# Pairing charges and covering a hydrophobic patch on an Archaeoglobus protein

A protein surface that mixes greasy and charged side chains sets a binder two chemical tasks. Nonpolar groups must be shielded from water, while charged groups that give up water need partners in return. The nucleotide modification associated domain-containing protein from Archaeoglobus sp. poses both tasks, with hydrophobic residues lying beside arginines, lysines and aspartates. The sequence used here may represent a single domain of it.

Target sequence: MTPQDELVDFLKGLYAEALDIVELKNTDYATDDDPLSNFRLVESLGIVETEKAIFVRLSDKYARLANFLKRGDFAVKDERVEDTVKDLINYAGILLYAIKKRKKDEEDEGELFDYNVG

Starting binder, a minibinder of 87 residues: NLLDKLDKLFDKIYELIEEYDEDDYDEEFYDFIDDVNFWAYIFKLVKKIPGPKEEVLKEILKVVKKILKKAFKDPEDYEEFMKEVDQ

Here is the predicted structure of the unmutated complex.
């Protein structure tokens, strides 16, 4: 196995674990806390767009990782870093999903408007 | 008023967080901190909204009460605190 193959195999496992976290949080198994529902709530109240609310949570994870690296504490079994990275990956993906969904919704509304105007 | 009430609730949440033992610092604790910080930021944004915002503040209060209840761990301590806030 080449070093490149080792990296790709590692990333495949990481992304699978990160996706498992999203799936667990989207089931009503242990909590009612749906991170997406909180973002939708803040937007529905007119406070801030969903994308910006997601970015706030993403920024918290980024700051935690940055603080870890500043300390230089790479103690064995610092599983909190792994969880932080998985959350960061997920919020970045969720942010992109929300951006694309809003763009698609705007295109569908624009197409309807153009048809009616024309 | 609801602004003063929310200020008191956030102050208490951060006070309770400071009382946590370092042995309690696990992934759930850090996720909880992130939740608290998120809603504190949202409240800051709401404070900047001009005009009447009572209905928005009522919805935020519902969420912050759930967070505060988690921070207390003991439901009786939460209820005692809320009696004082609500009087």
């Amino acid at each position: 196995m080449t070093p490149q193959d080792e990296l790709v195999d590692f990333l495949k496992g990481l992304y699978a674990e990160a996706l498992d976290i999203v799936e667990l949080k989207n089931t009503d198994y242990a909590t009612d806390d749906d991170p997406l529902s909180n973002f939708r709530l803040v937007e529905s109240l007119g406070i801030v767009e969903t994308e910006k609310a997601i970015f706030v949570r993403l920024s918290d994870k980024y700051a935690r990782l940055a603080n870890f690296l500043k300390r230089g504490d790479f103690a064995v079994k610092d599983e909190r870093v792994e969880d932080t990275v998985k959350d960061l990956i997920n919020y970045a993906g969720i942010l992109l999903y929300a951006i694309k969904k809003r763009k698609k919704d705007e295109e569908d509304e624009g197409e309807l408007f153009d048809y009616n105007v024309g | 008023n609801l602004l003063d009430k929310l200020d008191k609730l956030f102050d208490k949440i951060y006070e309770l967080i400071e009382e946590y033992d370092e042995d309690d610092y696990d992934e759930e604790f850090y996720d909880f901190i992130d939740d608290v910080n998120f809603w504190a930021y949202i409240f800051k944004l709401v404070k900047k909204i001009p005009g009447p915002k009572e209905e928005v503040l009522k919805e935020i209060l519902k969420v912050v009460k759930k967070i505060l209840k988690k921070a207390f761990k003991d439901p009786e301590d939460y209820e005692e605190f809320m009696k004082e806030v609500d009087q």

Every structure and binding effect described here is computed, and none is measured. Each round applies one or two mutations to the best design so far, called the reference, and compares the two. Mutated positions always belong to the binder.

## Along the binder's second helix

Round 1 changes Y to G at position 41, which is expected to leave the strength of the complex about the same. The binder's Y41 rests against target V56, a contact that glycine all but gives up. Meanwhile, binder I42 reaches that valine, binder E22 pairs with target R71, and binder E27 loses its close approach to target D83 and D87. These shifts may offset the loss, or the ring may contribute little. The starting design remains the reference.

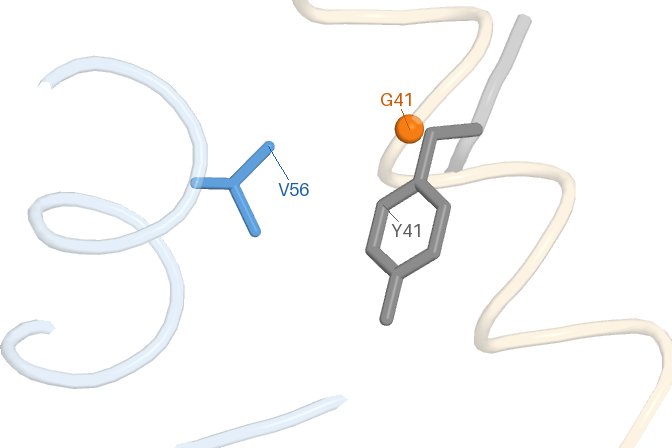
Y to G at position 41 beside target V56, with the old side chain in gray, the new one in orange and target residues in blue. Throughout, dashed lines are the polar contacts of just the one model drawn; the description keeps to bonds found in a majority of the models.

Round 2 combines D to E at position 31 with F to M at position 38, and the predicted effect on binding is negative. Binder E31 keeps the salt bridge to target K61 and adds one to R57. At position 38, however, phenylalanine lies against target F39, V42, A53, V56 and R57, whereas methionine retains only F39. A flexible chain probably fills this site less well than a flat ring, though the mutations are not tested separately. Neither is kept.

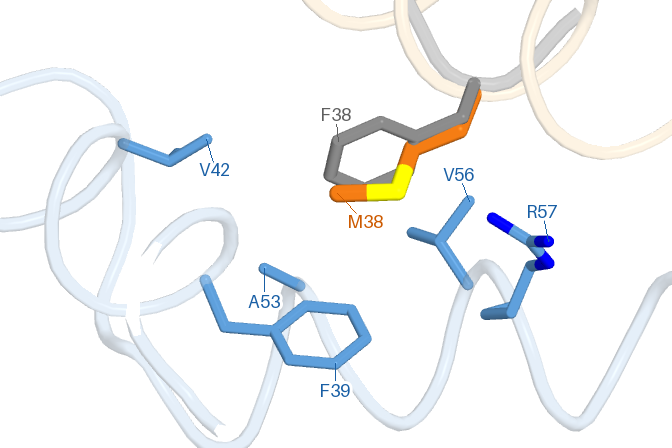
F to M at position 38, with target F39, V42, A53, V56 and R57.

With F to W at position 38 and I to R at position 60, the binder of round 3 should bind far less avidly than the reference. No reliable bound arrangement emerges, so there are no new contacts to inspect. Tryptophan may be too bulky for the phenylalanine's site. Alternatively, putting a charge in place of binder I60, which only grazes target I47, may disturb the binder's own packing. Both are discarded.

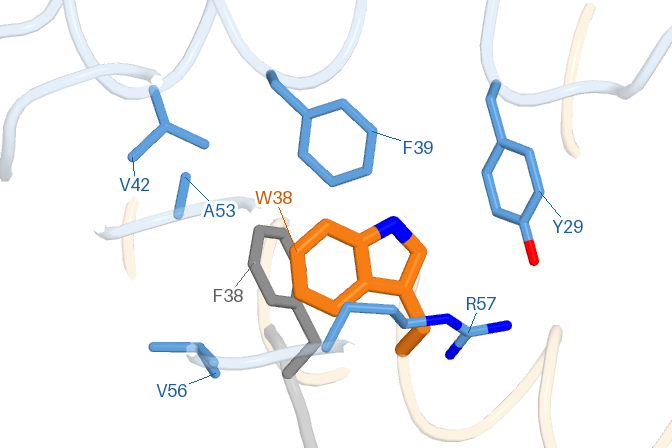
F to W at position 38, with target Y29, F39, V42, A53, V56 and R57.

Round 4 brings E to D at position 27, and the modelled interaction is essentially undisturbed. Binder E27 presses against target D83 and lies near D87, both negative like itself. The shorter aspartate withdraws from D87 but stays against D83, so the main repulsion presumably persists. The reference stands.

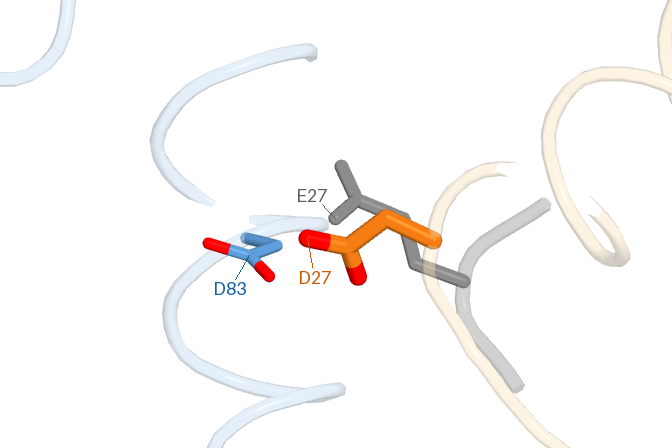
E to D at position 27, beside target D83.

Round 5 tests D to K at position 34. Versus the reference, this variant is predicted to be a much weaker binder. Binder D34 forms salt bridges with target K61 and R64, despite the nearby target D60. With lysine, the complex cannot be modelled with confidence. Reversing the charge likely turns attraction to the basic pair into repulsion, which any pairing with D60 would not repay. The aspartate stays.

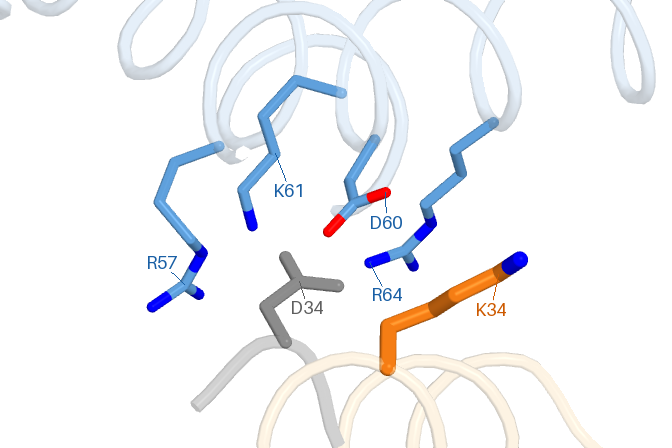
D to K at position 34, among target R57, D60, K61 and R64.

Under F to K at position 38, in round 6, predicted affinity goes down sharply. Again the model finds no dependable placement for the binder. Lysine would remove the ring from the target's hydrophobic patch and bring a positive charge toward target R57. Because this mutation comes alone, it shows directly that the position matters to the prediction, and phenylalanine is retained.

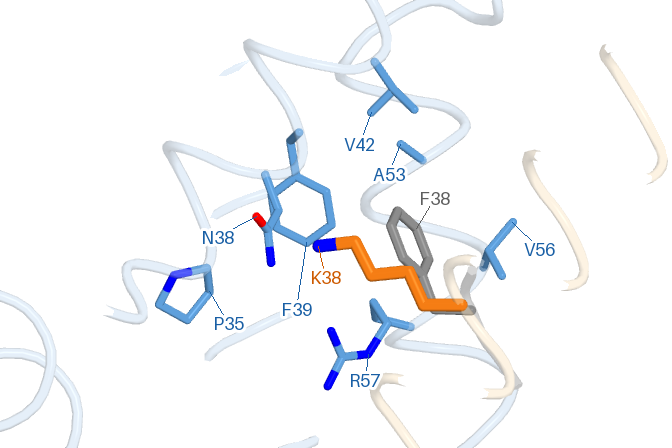
F to K at position 38, with the variant laid onto the earlier design's pose beside target P35, N38, F39, V42, A53, V56 and R57.

Round 7 pairs Y to F at position 30 with I to A at position 42, and is expected to weaken the complex. Binder F30 still lies against target R64 and R80, but lacks the tyrosine's hydrogen bond to R80, and a backbone hydrogen bond to R64 disappears too. Binder A42 scarcely reaches target V42 and I47, which isoleucine covers. Either the polar or the nonpolar loss could be responsible, and the pair is set aside.

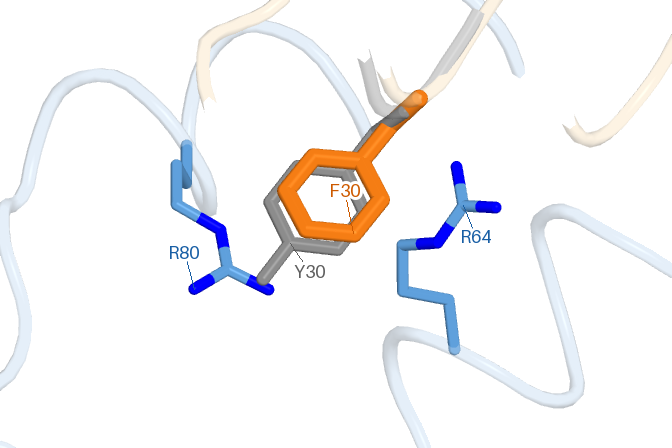
Y to F at position 30, with target R64 and R80.

In round 8, the computed effect of E to S at position 27 is positive. Serine remains against target D83 but offers it a hydrogen bond in place of a competing negative charge. Binder Y30 also gains contact with target F68. Comparison with round 4 suggests that shortening the acid is not enough, and that the benefit comes from exchanging it for a neutral hydrogen-bond donor. This variant becomes the reference.

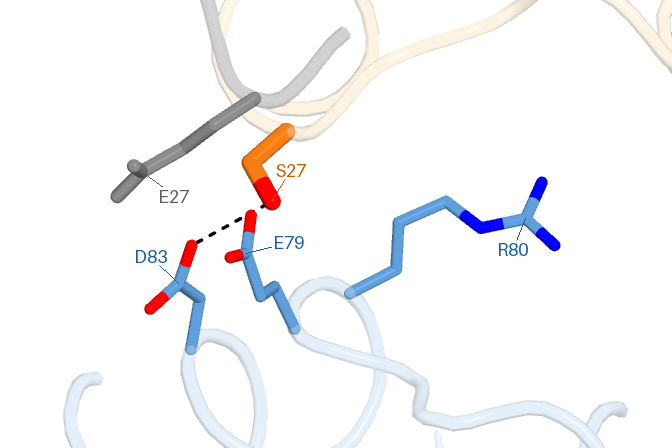
E to S at position 27, near target E79, R80 and D83.

## The two ends of the interface

Round 9 introduces Y to N at position 25 and L to N at position 45, and this binder should bind much less avidly than the reference. The loop residue at 25 keeps its backbone hydrogen bond to target R80. Binder N45 nearly loses the leucine's contact with target I47, and a polar amide is a poor cover for a hydrocarbon. That is a plausible cause, but packing also slips between binder S27 and target D83, and between binder Y30 and target F68. The blame cannot be divided, and both mutations are dropped.

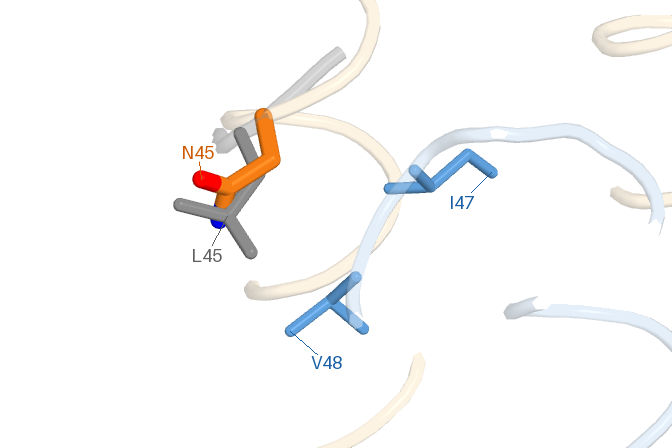
L to N at position 45, beside target I47 and V48.

Round 10 makes I to M at position 49 and V to A at position 56, and the predicted interaction is reinforced. In the loop after the second helix, methionine settles onto target I47, which isoleucine only brushes. In the third helix, alanine largely surrenders the valine's contacts with target L45 and I47. Elsewhere, binder E55 meets target L45 and binder D23 forms a salt bridge with target R71. The pair may let the binder seat itself better, though neither mutation can claim the gain alone. Both enter the reference.

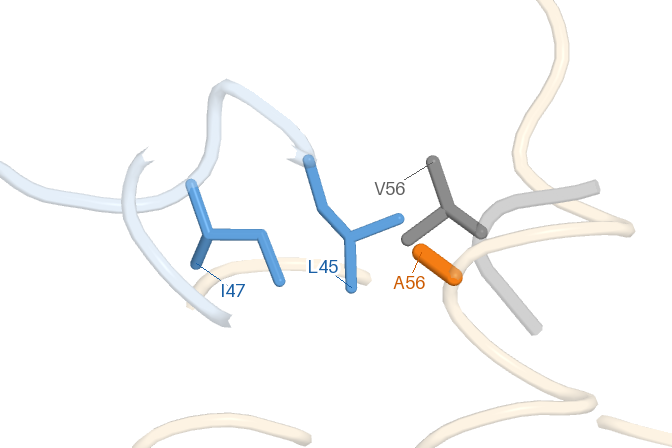
V to A at position 56, with target L45 and I47.

Round 11 changes Y to D at position 30, giving what is predicted to be a stronger binder than the reference. The tyrosine now lies against target R64, F68 and R80. Aspartate gives up the packing on F68 and R80 but forms salt bridges with both arginines, and charge pairing seems to be worth more here than aromatic bulk. The adjacent loop adjusts, with binder Y25 moving its backbone hydrogen bond from target R80 to K77. The mutation is carried forward.

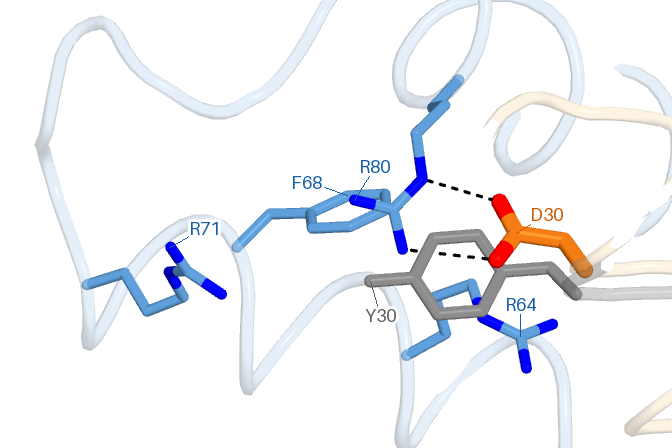
Y to D at position 30, among target R64, F68, R71 and R80.

Under L to M at position 3 and Y to W at position 25, in round 12, computed affinity holds roughly steady. Position 3 has no lasting contact with the target in either form. Binder W25 does what tyrosine does, resting on target R80 and bonding to K77 through its backbone. Binder E22 loses its hold on target N67 and R71, while binder K70 gains a salt bridge with target D33 and binder D23 a backbone hydrogen bond to K77. These exchanges may balance out, and the reference is unchanged.

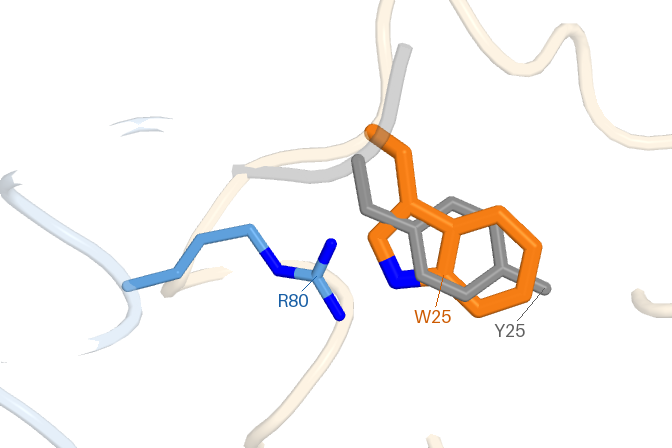
Y to W at position 25, beside target R80.

## The third helix and the contacts across from it

In round 13, E to G at position 59 is expected to weaken the complex. Binder E59 lies against target L45, a reminder that a charged side chain can still pack through its methylene groups. Glycine makes no steady contact and is also a poor helix former, so it may cost both packing and stability. Glutamate is kept.

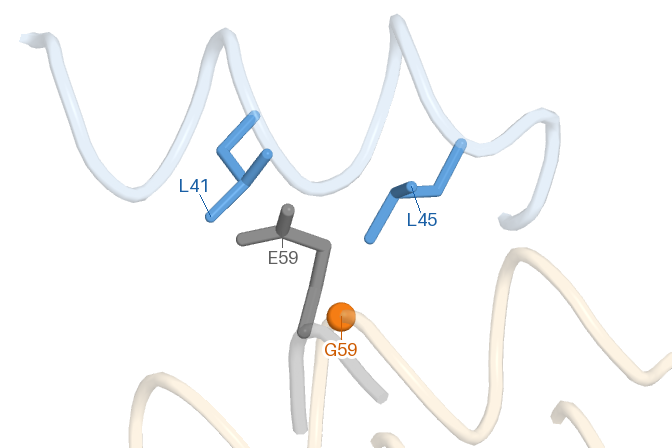
E to G at position 59, with target L41 and L45.

Round 14 joins D to Q at position 26 with K to V at position 70, and the predicted effect on binding is negative. Binder Q26 escapes the aspartate's repulsion from target E79 and lies against K77 and R80, while position 70 loses only a faint contact with target Y29. Binder E22 lets go of target N67 and R71, but that also happens in round 12 with no net penalty. The contacts therefore offer no clear explanation. Neither mutation is adopted.

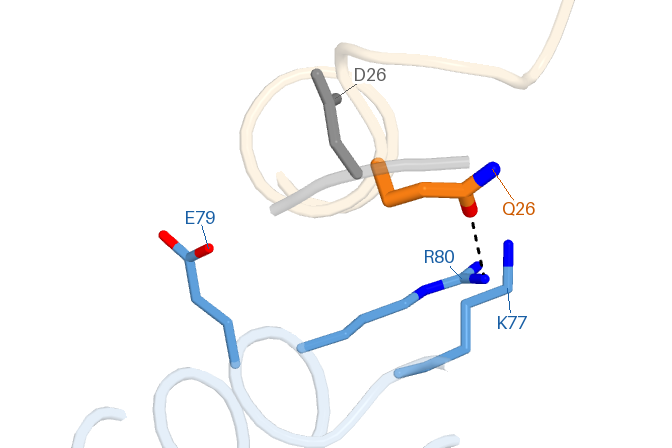
D to Q at position 26, near target K77, E79 and R80.

With E to D at position 59, the binder of round 15 should bind less avidly than the reference. Aspartate touches target L41 as well as L45, although binder E55 loses its contact with that same L45. The shorter side chain may bring its charge too close to the leucines, and it favors a helix less than glutamate does. Together with round 13, this suggests that length and helix preference matter here, beyond charge alone. The reference stays.

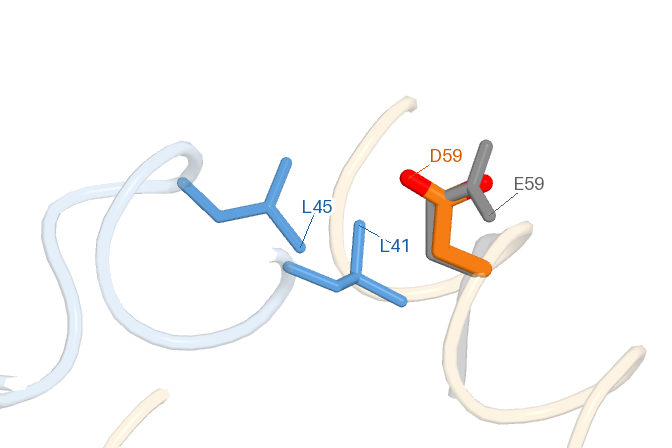
E to D at position 59, with target L41 and L45.

Round 16 applies F to G at position 38 and E to I at position 55, and the modelled interaction is severely undermined. Binder G38 only skims target R57 and D60, leaving F39, A53 and V56 without the ring. Binder I55 hardly reaches target L45, and the loop around binder E22 and D23 loses several contacts. The missing ring is the likeliest cause, in keeping with the other substitutions at 38, although the second mutation may contribute. Both are rejected.

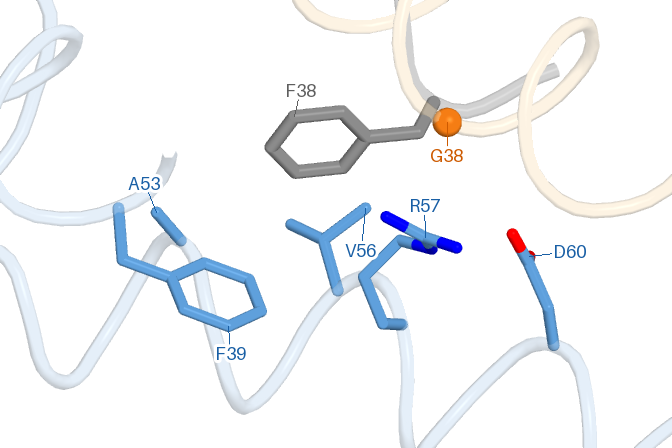
F to G at position 38, with target F39, A53, V56, R57 and D60.

Round 17 tests A to E at position 56, and the variant is predicted to bind about as well as the reference. Glutamate reaches target I47, which alanine scarcely meets, but binder M49 loses its contact with the same residue. One side chain appears simply to stand in for the other. Alanine remains.

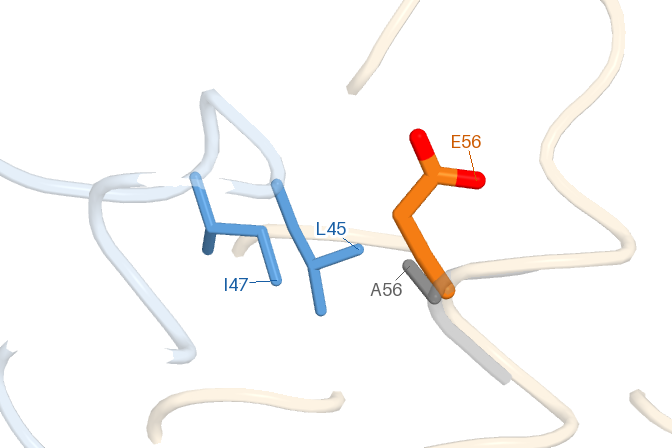
A to E at position 56, beside target L45 and I47.

Under E to Q at position 22 and D to F at position 30, in round 18, predicted affinity goes down. Binder Q22 loses the glutamate's hydrogen bond to target N67 and its salt bridge with R71. Binder F30 lies against target R64, F68 and R80 but cannot pair with the arginines' charges, and binder Y25 loses its contacts too. The result fits the preference for an acid at 30 seen in round 11, though both mutations may contribute. Neither is retained.

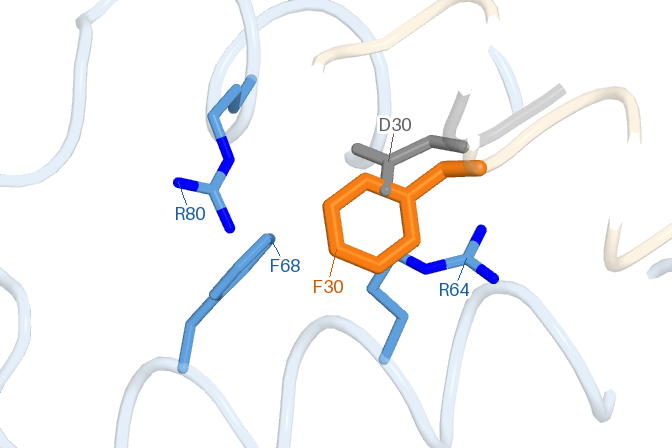
D to F at position 30, with target R64, F68 and R80.

## The interface as a whole

The best design is the reference established in round 11. It carries E to S at position 27, Y to D at position 30, I to M at position 49 and V to A at position 56. Its interface is modelled with confidence, and it is predicted to bind far better than the start.

Final binder: NLLDKLDKLFDKIYELIEEYDEDDYDSEFDDFIDDVNFWAYIFKLVKKMPGPKEEALKEILKVVKKILKKAFKDPEDYEEFMKEVDQ

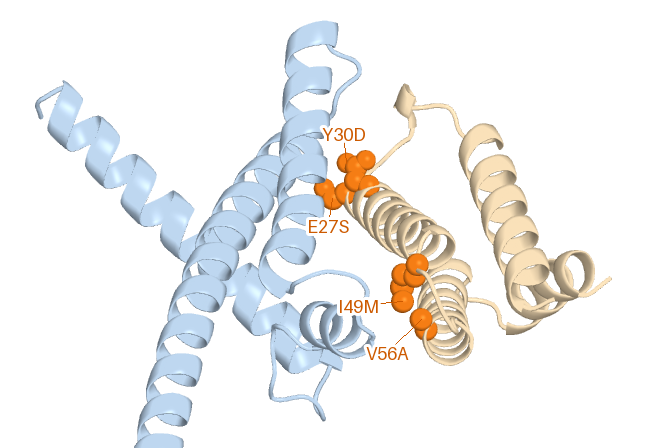
The whole final complex, with the target in pale blue, the binder in pale orange and the side chains that differ from the start as orange spheres.

The predictions favor a binder whose second helix matches each region of the target in turn. Acids at binder positions 30 and 34 face the target's basic cluster of K61, R64 and R80, supported by binder D31 and D35, which pair with target K61 and R57. Beside target D83, position 27 does better with a small, neutral hydrogen-bond donor than with an acid. On the hydrophobic side, phenylalanine at 38 covers target F39, A53 and V56, and every variant that replaces it fares worse. Binder I42, L45 and M49 surround target I47, although the evidence for them comes from paired mutations. Glutamate is the preferred residue of those tried at 59, against target L45.

Positions 41 and 56 each tolerate a very different side chain. What the predictions advise against is a positive charge at 34 or 38, loss of the ring at 38, a shorter side chain at 59 and, more tentatively, small or polar replacements at 42 and 45.